# Substitutions at a nanobody's interface with Darcynin 1

The target is Darcynin 1 from Pseudomonadota: MITVFVLLKTTREWLRLERSERNRIADTVLSTVLPDNKVTLRMFDAEAFTTKCTDVAMFEAEDMESFYFAIERLRDSELITKPYFEMVDIIPSLENGYKAFEKAS

The starting nanobody, numbered sequentially along its chain, is: EVQLVESGGGLVKPGGSLRLSCAASGFTFSDYSMAWFRQAPGKEREFVSKIWITGSTNYADSVKGRFTISRDNAKNSLYLQMNSLRAEDTAVYYCARIGFGFNGWLEIWGQGTLVTVSS

Predicted starting complex, target first:
């Protein structure tokens, strides 16, 4: 199980859309990006707290391959190609990595 | 005002069946993905099942093959058919509307309905 934080920034194209259209586009895209439970997503609003990004997408994936497939589907999707969002950074991480290291030592 | 009201919870013996319902109001139901989550005493809320706008479904491994999510857009209703119930399925079950809205991934939750699986 790995956790990957993807920092995203909305574009003017996204901001021009009506809210219902934003939901329809995102839902349709994410149904193809996340076709099973191997990768799950939680979204966090960051716009009020930083200028670096507008949203933080927290992906939890079984393994790196599952994440890679999800990110490839996302990168090919309308959310990225229109563009509606820009990927600012991709931050892979391990929950409790130091605790696991101590246990193995 | 957006509302989700769960019903159909109760006491059932192991191996039994139960059908949960969620009545939705205050929004265009067919425009949103819907999900079930559950929270057992002393545990974190966990994913159970999701049905996308497209009709595609996802299930947690612990319920796959035993639970079936469905929706009726004409009745603004979400359902969870639970078969072969086990003691570990005991939890409060929550209906959730999932949308990519201004304020995040899961926008609205219901009040929950209690399912107890006990001899």
């Amino acid at each position: 199980m790995i956790t990957v934080f993807v920092l995203l920034k909305t574009t003017r194209e996204w901001l021009r859309l009506e809210r219902s259209e934003r939901n329809r586009i995102a839902d349709t895209v994410l149904s193809t990006v996340l076709p099973d439970n191997k990768v799950t997503l939680r979204m966090f609003d960051a716009e009020a707290f930083t200028t670096k990004c507008t949203d933080v997408a927290m992906f939890e994936a079984e393994d790196m391959e599952s994440f890679y497939f999800a990110i490839e589907r996302l990168r090919d999707s309308e959310l990225i190609t229109k563009p509606y969002f820009e990927m600012v950074d991709i931050i892979p991480s391990l929950e409790n990595g130091y605790k696991a290291f101590e246990k193995a030592s | 005002e957006v509302q989700l009201v769960e019903s159909g919870g109760g006491l059932v013996k192991p191996g039994g069946s139960l059908r949960l319902s969620c009545a939705a109001s205050g929004f265009t139901f067919s425009d949103y993905s819907m999900a079930w989550f559950r929270q057992a005493p002393g545990k974190e809320r966990e994913f159970v099942s999701k049905i996308w706008i497209t009709g595609s479904t996802n299930y947690a491994d612990s319920v796959k093959g035993r639970f079936t999510i469905s929706r009726d857009n004409a009745k603004n209703s979400l359902y969870l058919q639970m078969n072969s119930l086990r003691a570990e399925d005991t939890a409060v079950y929550y209906c959730a509307r999932i949308g990519f809205g201004f304020n995040g991934w899961l926008e609205i939750w219901g009040q929950g309905t209690l399912v107890t699986v006990s001899s």

All structures and effects on binding described here are computed predictions, not measurements.

## CDR3 and CDR2 against the target's helices

The first design makes the substitution G99E in the binder's CDR3, where Gly99 only grazes target Asn23. It is predicted to boost binding and is carried forward. Glu99 rests against Asn23 and forms a salt bridge with target Arg19, a charge pairing that probably explains the gain. Elsewhere, binder Phe100 picks up target Leu30, while binder Tyr32 eases away from Asn23.

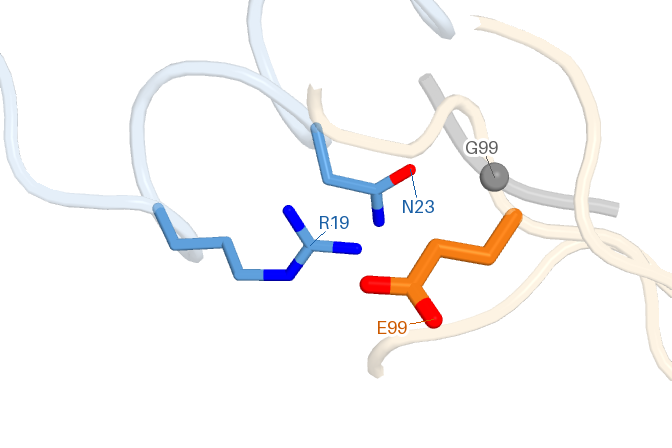
G99E beside target Arg19 and Asn23, with the old side chain gray, the new one orange and target residues blue. Each close-up shows one of several predicted models, with close polar atoms joined by dashes; a bond that most other predictions lack is treated as absent in the text.

The next design combines T54N in CDR2 with N103G in CDR3, replacing residues that lie against target Thr28 and Asp45, respectively. It ranks higher, and both substitutions are kept. Asn54 hydrogen-bonds to target Ser31, and the Gly103 backbone to Asp45. Either new bond could be responsible.

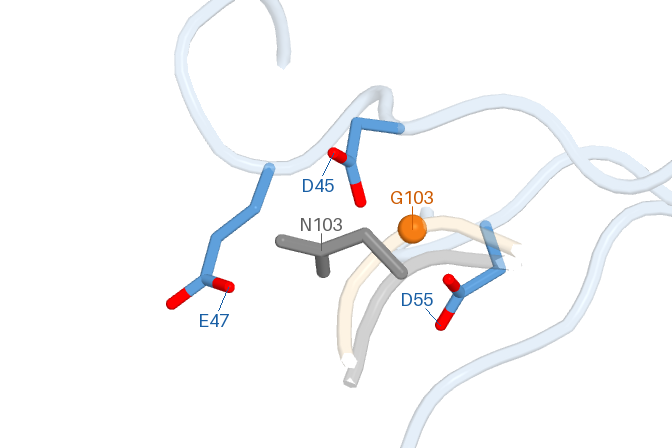
N103G with target Asp45, Glu47 and Asp55.

I53Y and F102E come together. Binder Ile53 leans on target Asp27 and hydrogen-bonds to it through the backbone, while binder Phe102 meets target Arg22. The design ranks far lower and is dropped. The nanobody cannot be placed reliably, so there are no new contacts to interpret. Added bulk at 53 or added charge at 102 might be the cause.

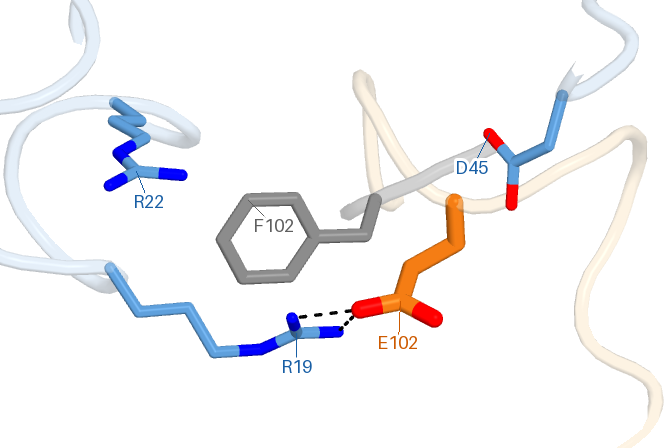
F102E with target Arg19, Arg22 and Asp45.

W52Y and N58E both alter CDR2, where Trp52 lies across target Asp27, Leu30 and Ser31, and Asn58 hydrogen-bonds to the backbone of target Pro35. The pair is predicted to diminish binding sharply and is discarded. Again no dependable arrangement emerges. Tyrosine may cover the helix less well, or glutamate may be repelled by target Asp36.

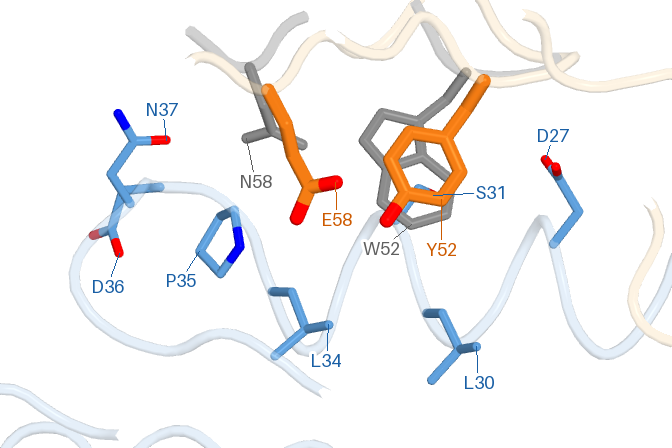
W52Y and N58E with target Asp27, Leu30, Ser31 and the loop from Leu34 to Asn37.

## Aromatic positions across the binder's loops

Y32F in CDR1 is paired with F102L in CDR3. Tyr32 only brushes target Asn23, and Phe102 sits against target Arg22. This design ranks higher and becomes the best design so far. Phe32 still brushes Asn23, and Leu102 makes light contact with target Trp14, Leu15 and Arg22. These faint contacts do not explain the gain or show which substitution supplies it.

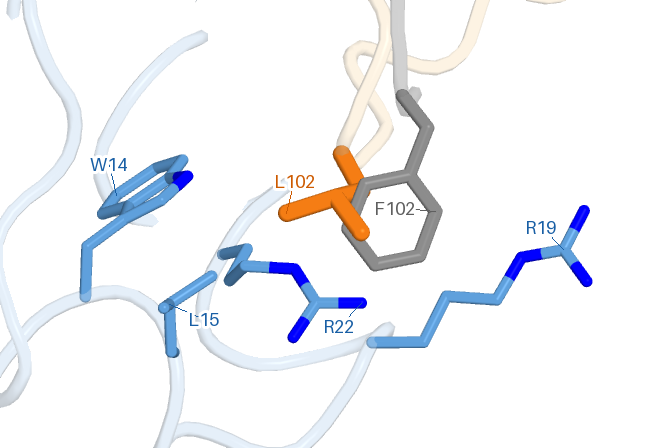
F102L among target Trp14, Leu15, Arg19 and Arg22.

F32Y restores tyrosine at the position that skims target Asn23, while W52Y replaces the tryptophan over target Asp27, Leu30 and Ser31. The result ranks far below the best design so far. Both tyrosines keep their predecessors' partners, so the contacts offer no explanation. Since Tyr32 was tolerated earlier, the smaller ring at 52 is the likelier cause.

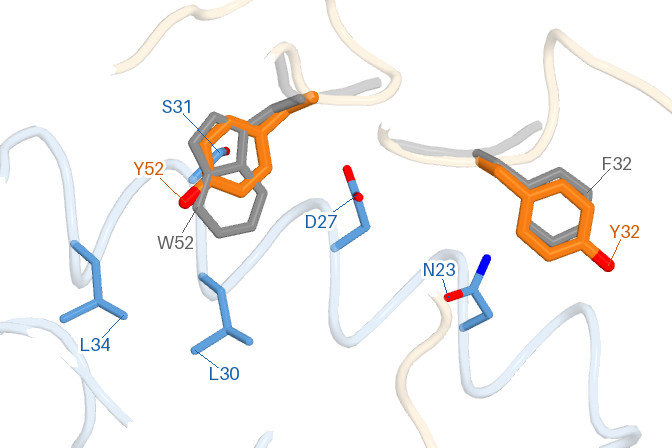
W52Y and F32Y with target Asn23, Asp27, Leu30, Ser31 and Leu34.

E99W and G104K change two CDR3 residues: Glu99, which contacts target Arg19 and Asn23, and Gly104, which just reaches target Met43. Predicted binding diminishes greatly, and neither is kept. Trp99 still meets Asn23 but cannot form the salt bridge, and Lys104 finds no lasting partner. Binder Phe100 also trades target Trp14 and Met43 for Asp27, suggesting that the loop is unseated as well as deprived of its charge pair.

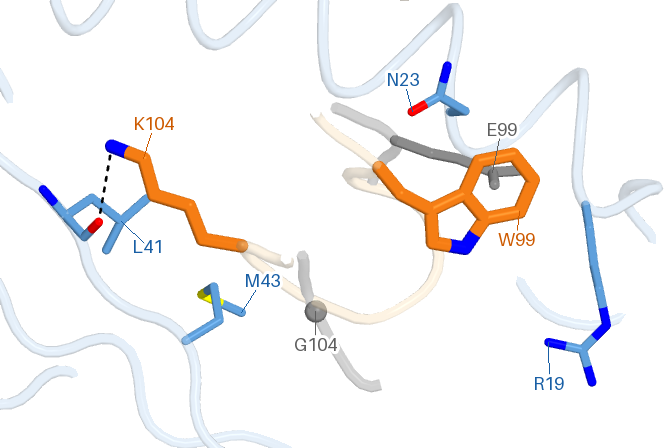
E99W and G104K with target Arg19, Asn23, Leu41 and Met43.

In CDR2, W52N removes the ring covering target Asp27, Leu30 and Ser31, and N58M replaces an asparagine that now only skirts the target loop from Leu34 to Asn37. The design ranks much lower and is set aside. Its placement on the target is too uncertain to read, but a small polar asparagine is plausibly a poor replacement for tryptophan's broad face.

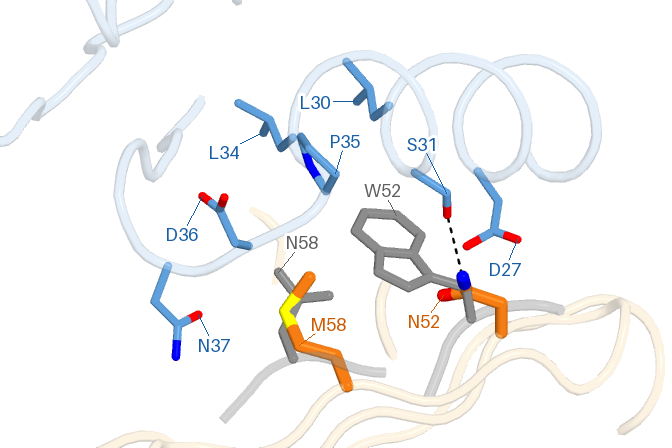
N58M and W52N with target Asp27, Leu30, Ser31 and Leu34 through Asn37.

## The hydrophobic patch and its borders

D31S in CDR1 accompanies F100V in CDR3. Both original residues hydrogen-bond to target Asn23 through the backbone, and the Phe100 ring nestles among target Trp14, Ala26, Leu30, Met43 and Phe85. The substitutions are predicted to diminish binding strongly and are dropped. Both backbone bonds survive, but of that hydrophobic group Val100 reaches only Ala26. Lost nonpolar contact is the likely reason, although D31S may contribute.

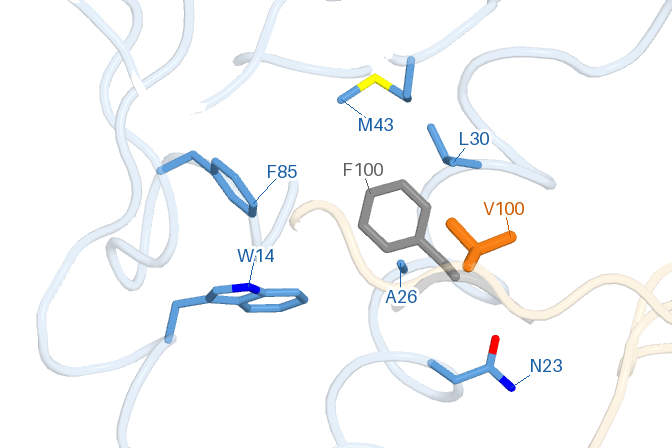
F100V with target Trp14, Asn23, Ala26, Leu30, Met43 and Phe85.

T57E changes a CDR2 residue in marginal contact with target Pro35, and W105Y changes a CDR3 tryptophan resting on target Leu30 and Met43. The design ranks lower and is not retained. Glu57 has no consistent partner, while Tyr105 loses Leu30 and scarcely reaches Met43. The smaller ring probably covers less of this hydrophobic surface, though its effect cannot be separated from that of the new charge.

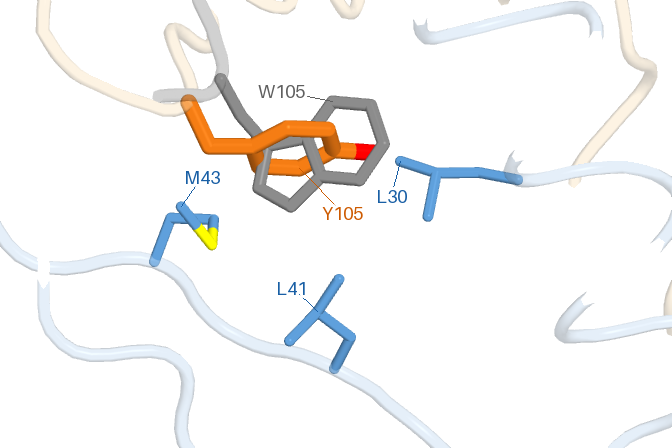
W105Y with target Leu30, Leu41 and Met43.

F100H and G103R replace the binder's phenylalanine in the hydrophobic patch and a glycine lightly touching target Asp45 and Asp55. Together they are predicted to diminish binding, so the best design so far stands. His100 keeps the backbone bond to target Asn23 and the contacts with Ala26 and Leu30, and adds a hydrogen bond to Asp27, but it loses Trp14, Met43 and Phe85. Arg103 merely grazes Asp45, with no salt bridge. A new polar bond seems not to repay the lost hydrophobic contact.

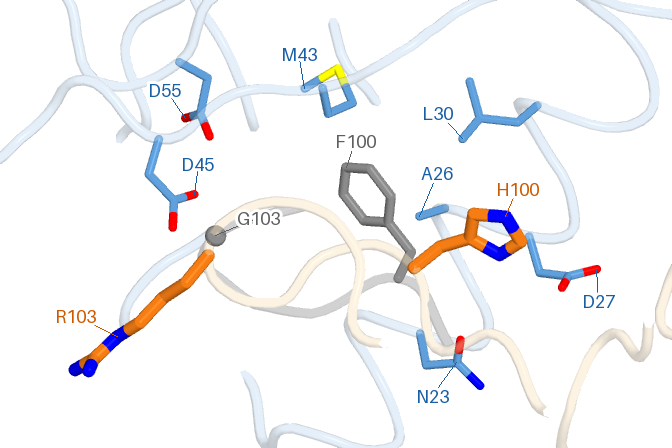
F100H and G103R with target Asn23, Ala26, Asp27, Leu30, Met43, Asp45 and Asp55.

N58Y and L102Y put tyrosines at two lightly engaged binder positions. Asn58 borders the target loop from Leu34 to Asn37, and Leu102 borders target Trp14, Leu15 and Arg22. This design ranks lower and is left behind. Tyr58 lies against Asp36 and Asn37, while Tyr102 contacts Arg22 and makes a backbone hydrogen bond to Trp14. The closer contacts do not account for the decline, a reminder that more contact need not mean a higher rank.

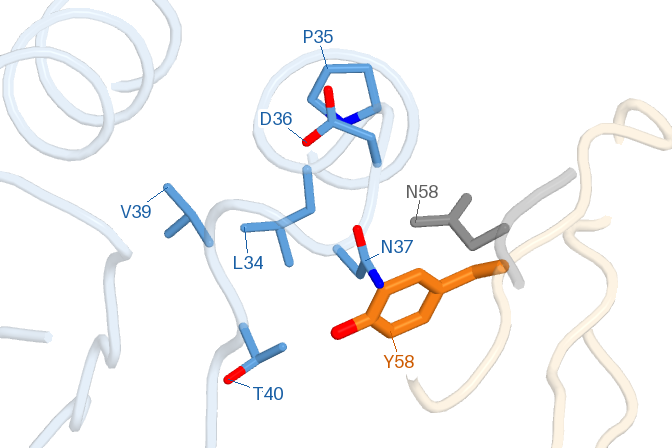
N58Y with target Leu34 through Asn37, Val39 and Thr40.

## The helical face from Arg19 to Ser31

W52L and S56G shrink two CDR2 residues: Trp52, spanning target Asp27, Leu30 and Ser31, and Ser56, at the fringe of Ser31. The design ranks far lower and is discarded. It yields no trustworthy bound arrangement. Hydrophobic character alone may be insufficient at 52, though glycine could also loosen the loop.

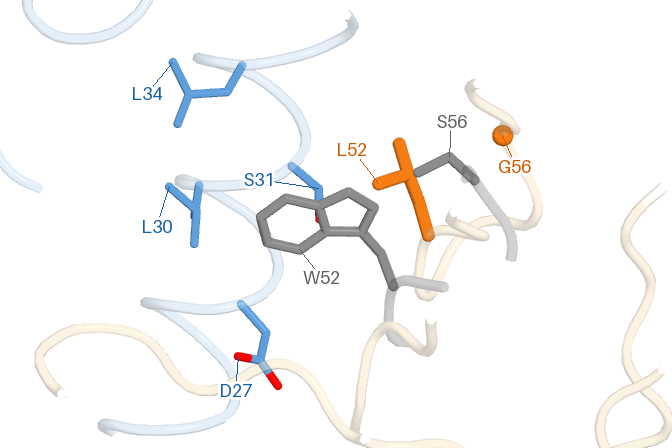
W52L and S56G with target Asp27, Leu30, Ser31 and Leu34.

D31S is now paired with W52Y. Binder Asp31 makes its backbone bond to target Asn23, and Trp52 covers the same stretch of target helix as before. Predicted binding diminishes steeply, and the pair is dropped. Ser31 and Tyr52 of the binder retain those contacts, which leaves the fall unexplained. Still, W52Y has now ranked far lower with three different companions, pointing to a need for tryptophan's larger ring.

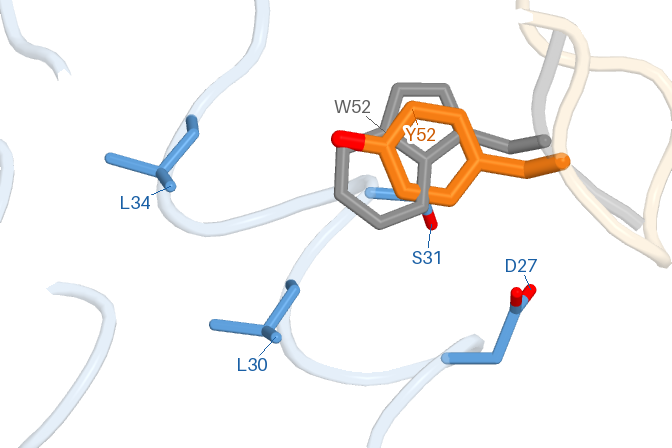
W52Y with target Asp27, Leu30, Ser31 and Leu34.

E99G, made alone, returns to glycine the binder residue that contacts target Asn23 and forms the salt bridge with Arg19. It ranks far lower, so Glu99 stays. Gly99 hardly reaches Asn23, and binder Phe100 loses target Leu30 and Met43. Closer contact between binder Phe32 and Asn23, and a backbone bond from binder Leu102 to Arg19, do not compensate. Glutamate probably both pairs with the arginine and helps seat the neighboring ring.

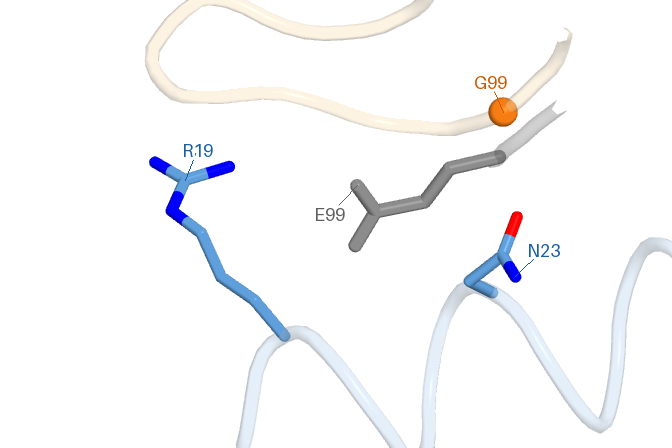
E99G with target Arg19 and Asn23.

I53R replaces the CDR2 isoleucine that rests on target Asp27 and bonds to it through the backbone. The substitution is predicted to diminish binding and is not kept. Arg53 contacts target Arg24 and Asp27 and hydrogen-bonds to Thr28, but the backbone bond is gone. Asp27 gains contacts with binder Ser33 and Phe100 while losing Trp52, and Phe100 leaves target Trp14 and Met43. The long, charged side chain may shift the nanobody enough to disturb both aromatic residues.

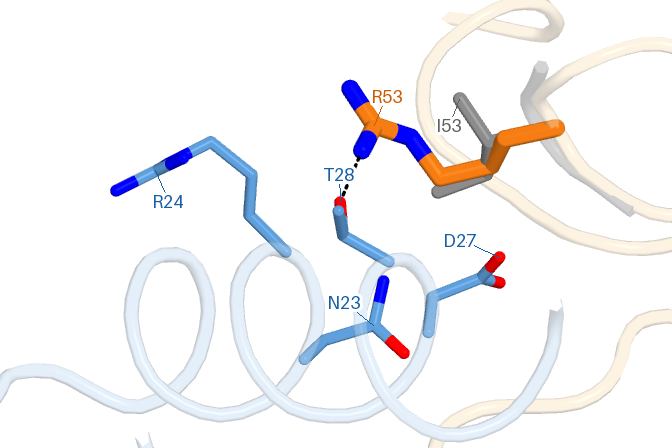
I53R with target Asn23, Arg24, Asp27 and Thr28.

## The whole interface

The best design overall carries Y32F, T54N, G99E, F102L and N103G. It ranks far higher than the start, and its interface is predicted with moderate confidence.

Its sequence is: EVQLVESGGGLVKPGGSLRLSCAASGFTFSDFSMAWFRQAPGKEREFVSKIWINGSTNYADSVKGRFTISRDNAKNSLYLQMNSLRAEDTAVYYCARIEFGLGGWLEIWGQGTLVTVSS

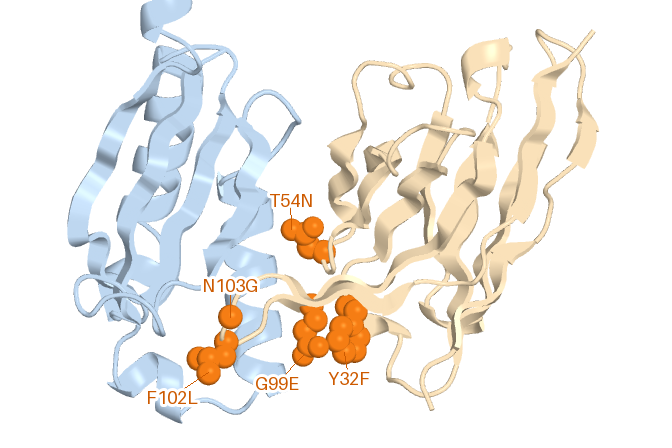
The final complex, with the target pale blue, the binder pale orange and side chains that differ from the start as orange spheres.

The predictions favor a binder with glutamate at 99 to pair with target Arg19, the preference best supported by single substitutions. They also favor large aromatic side chains: Phe100 in the patch formed by target Trp14, Ala26, Leu30, Met43 and Phe85, Trp105 over Leu30 and Met43, and Trp52 across Asp27, Leu30 and Ser31. Those preferences are inferred from paired substitutions.

Around this core, the favored design keeps Ile53 against target Asp27, with hydrogen bonds from binder Ser33 to Asp27 and from binder Asn54 to target Ser31. The predictions argue against smaller or more polar replacements for the three aromatic residues, arginine at 53, and giving up the negative charge at 99.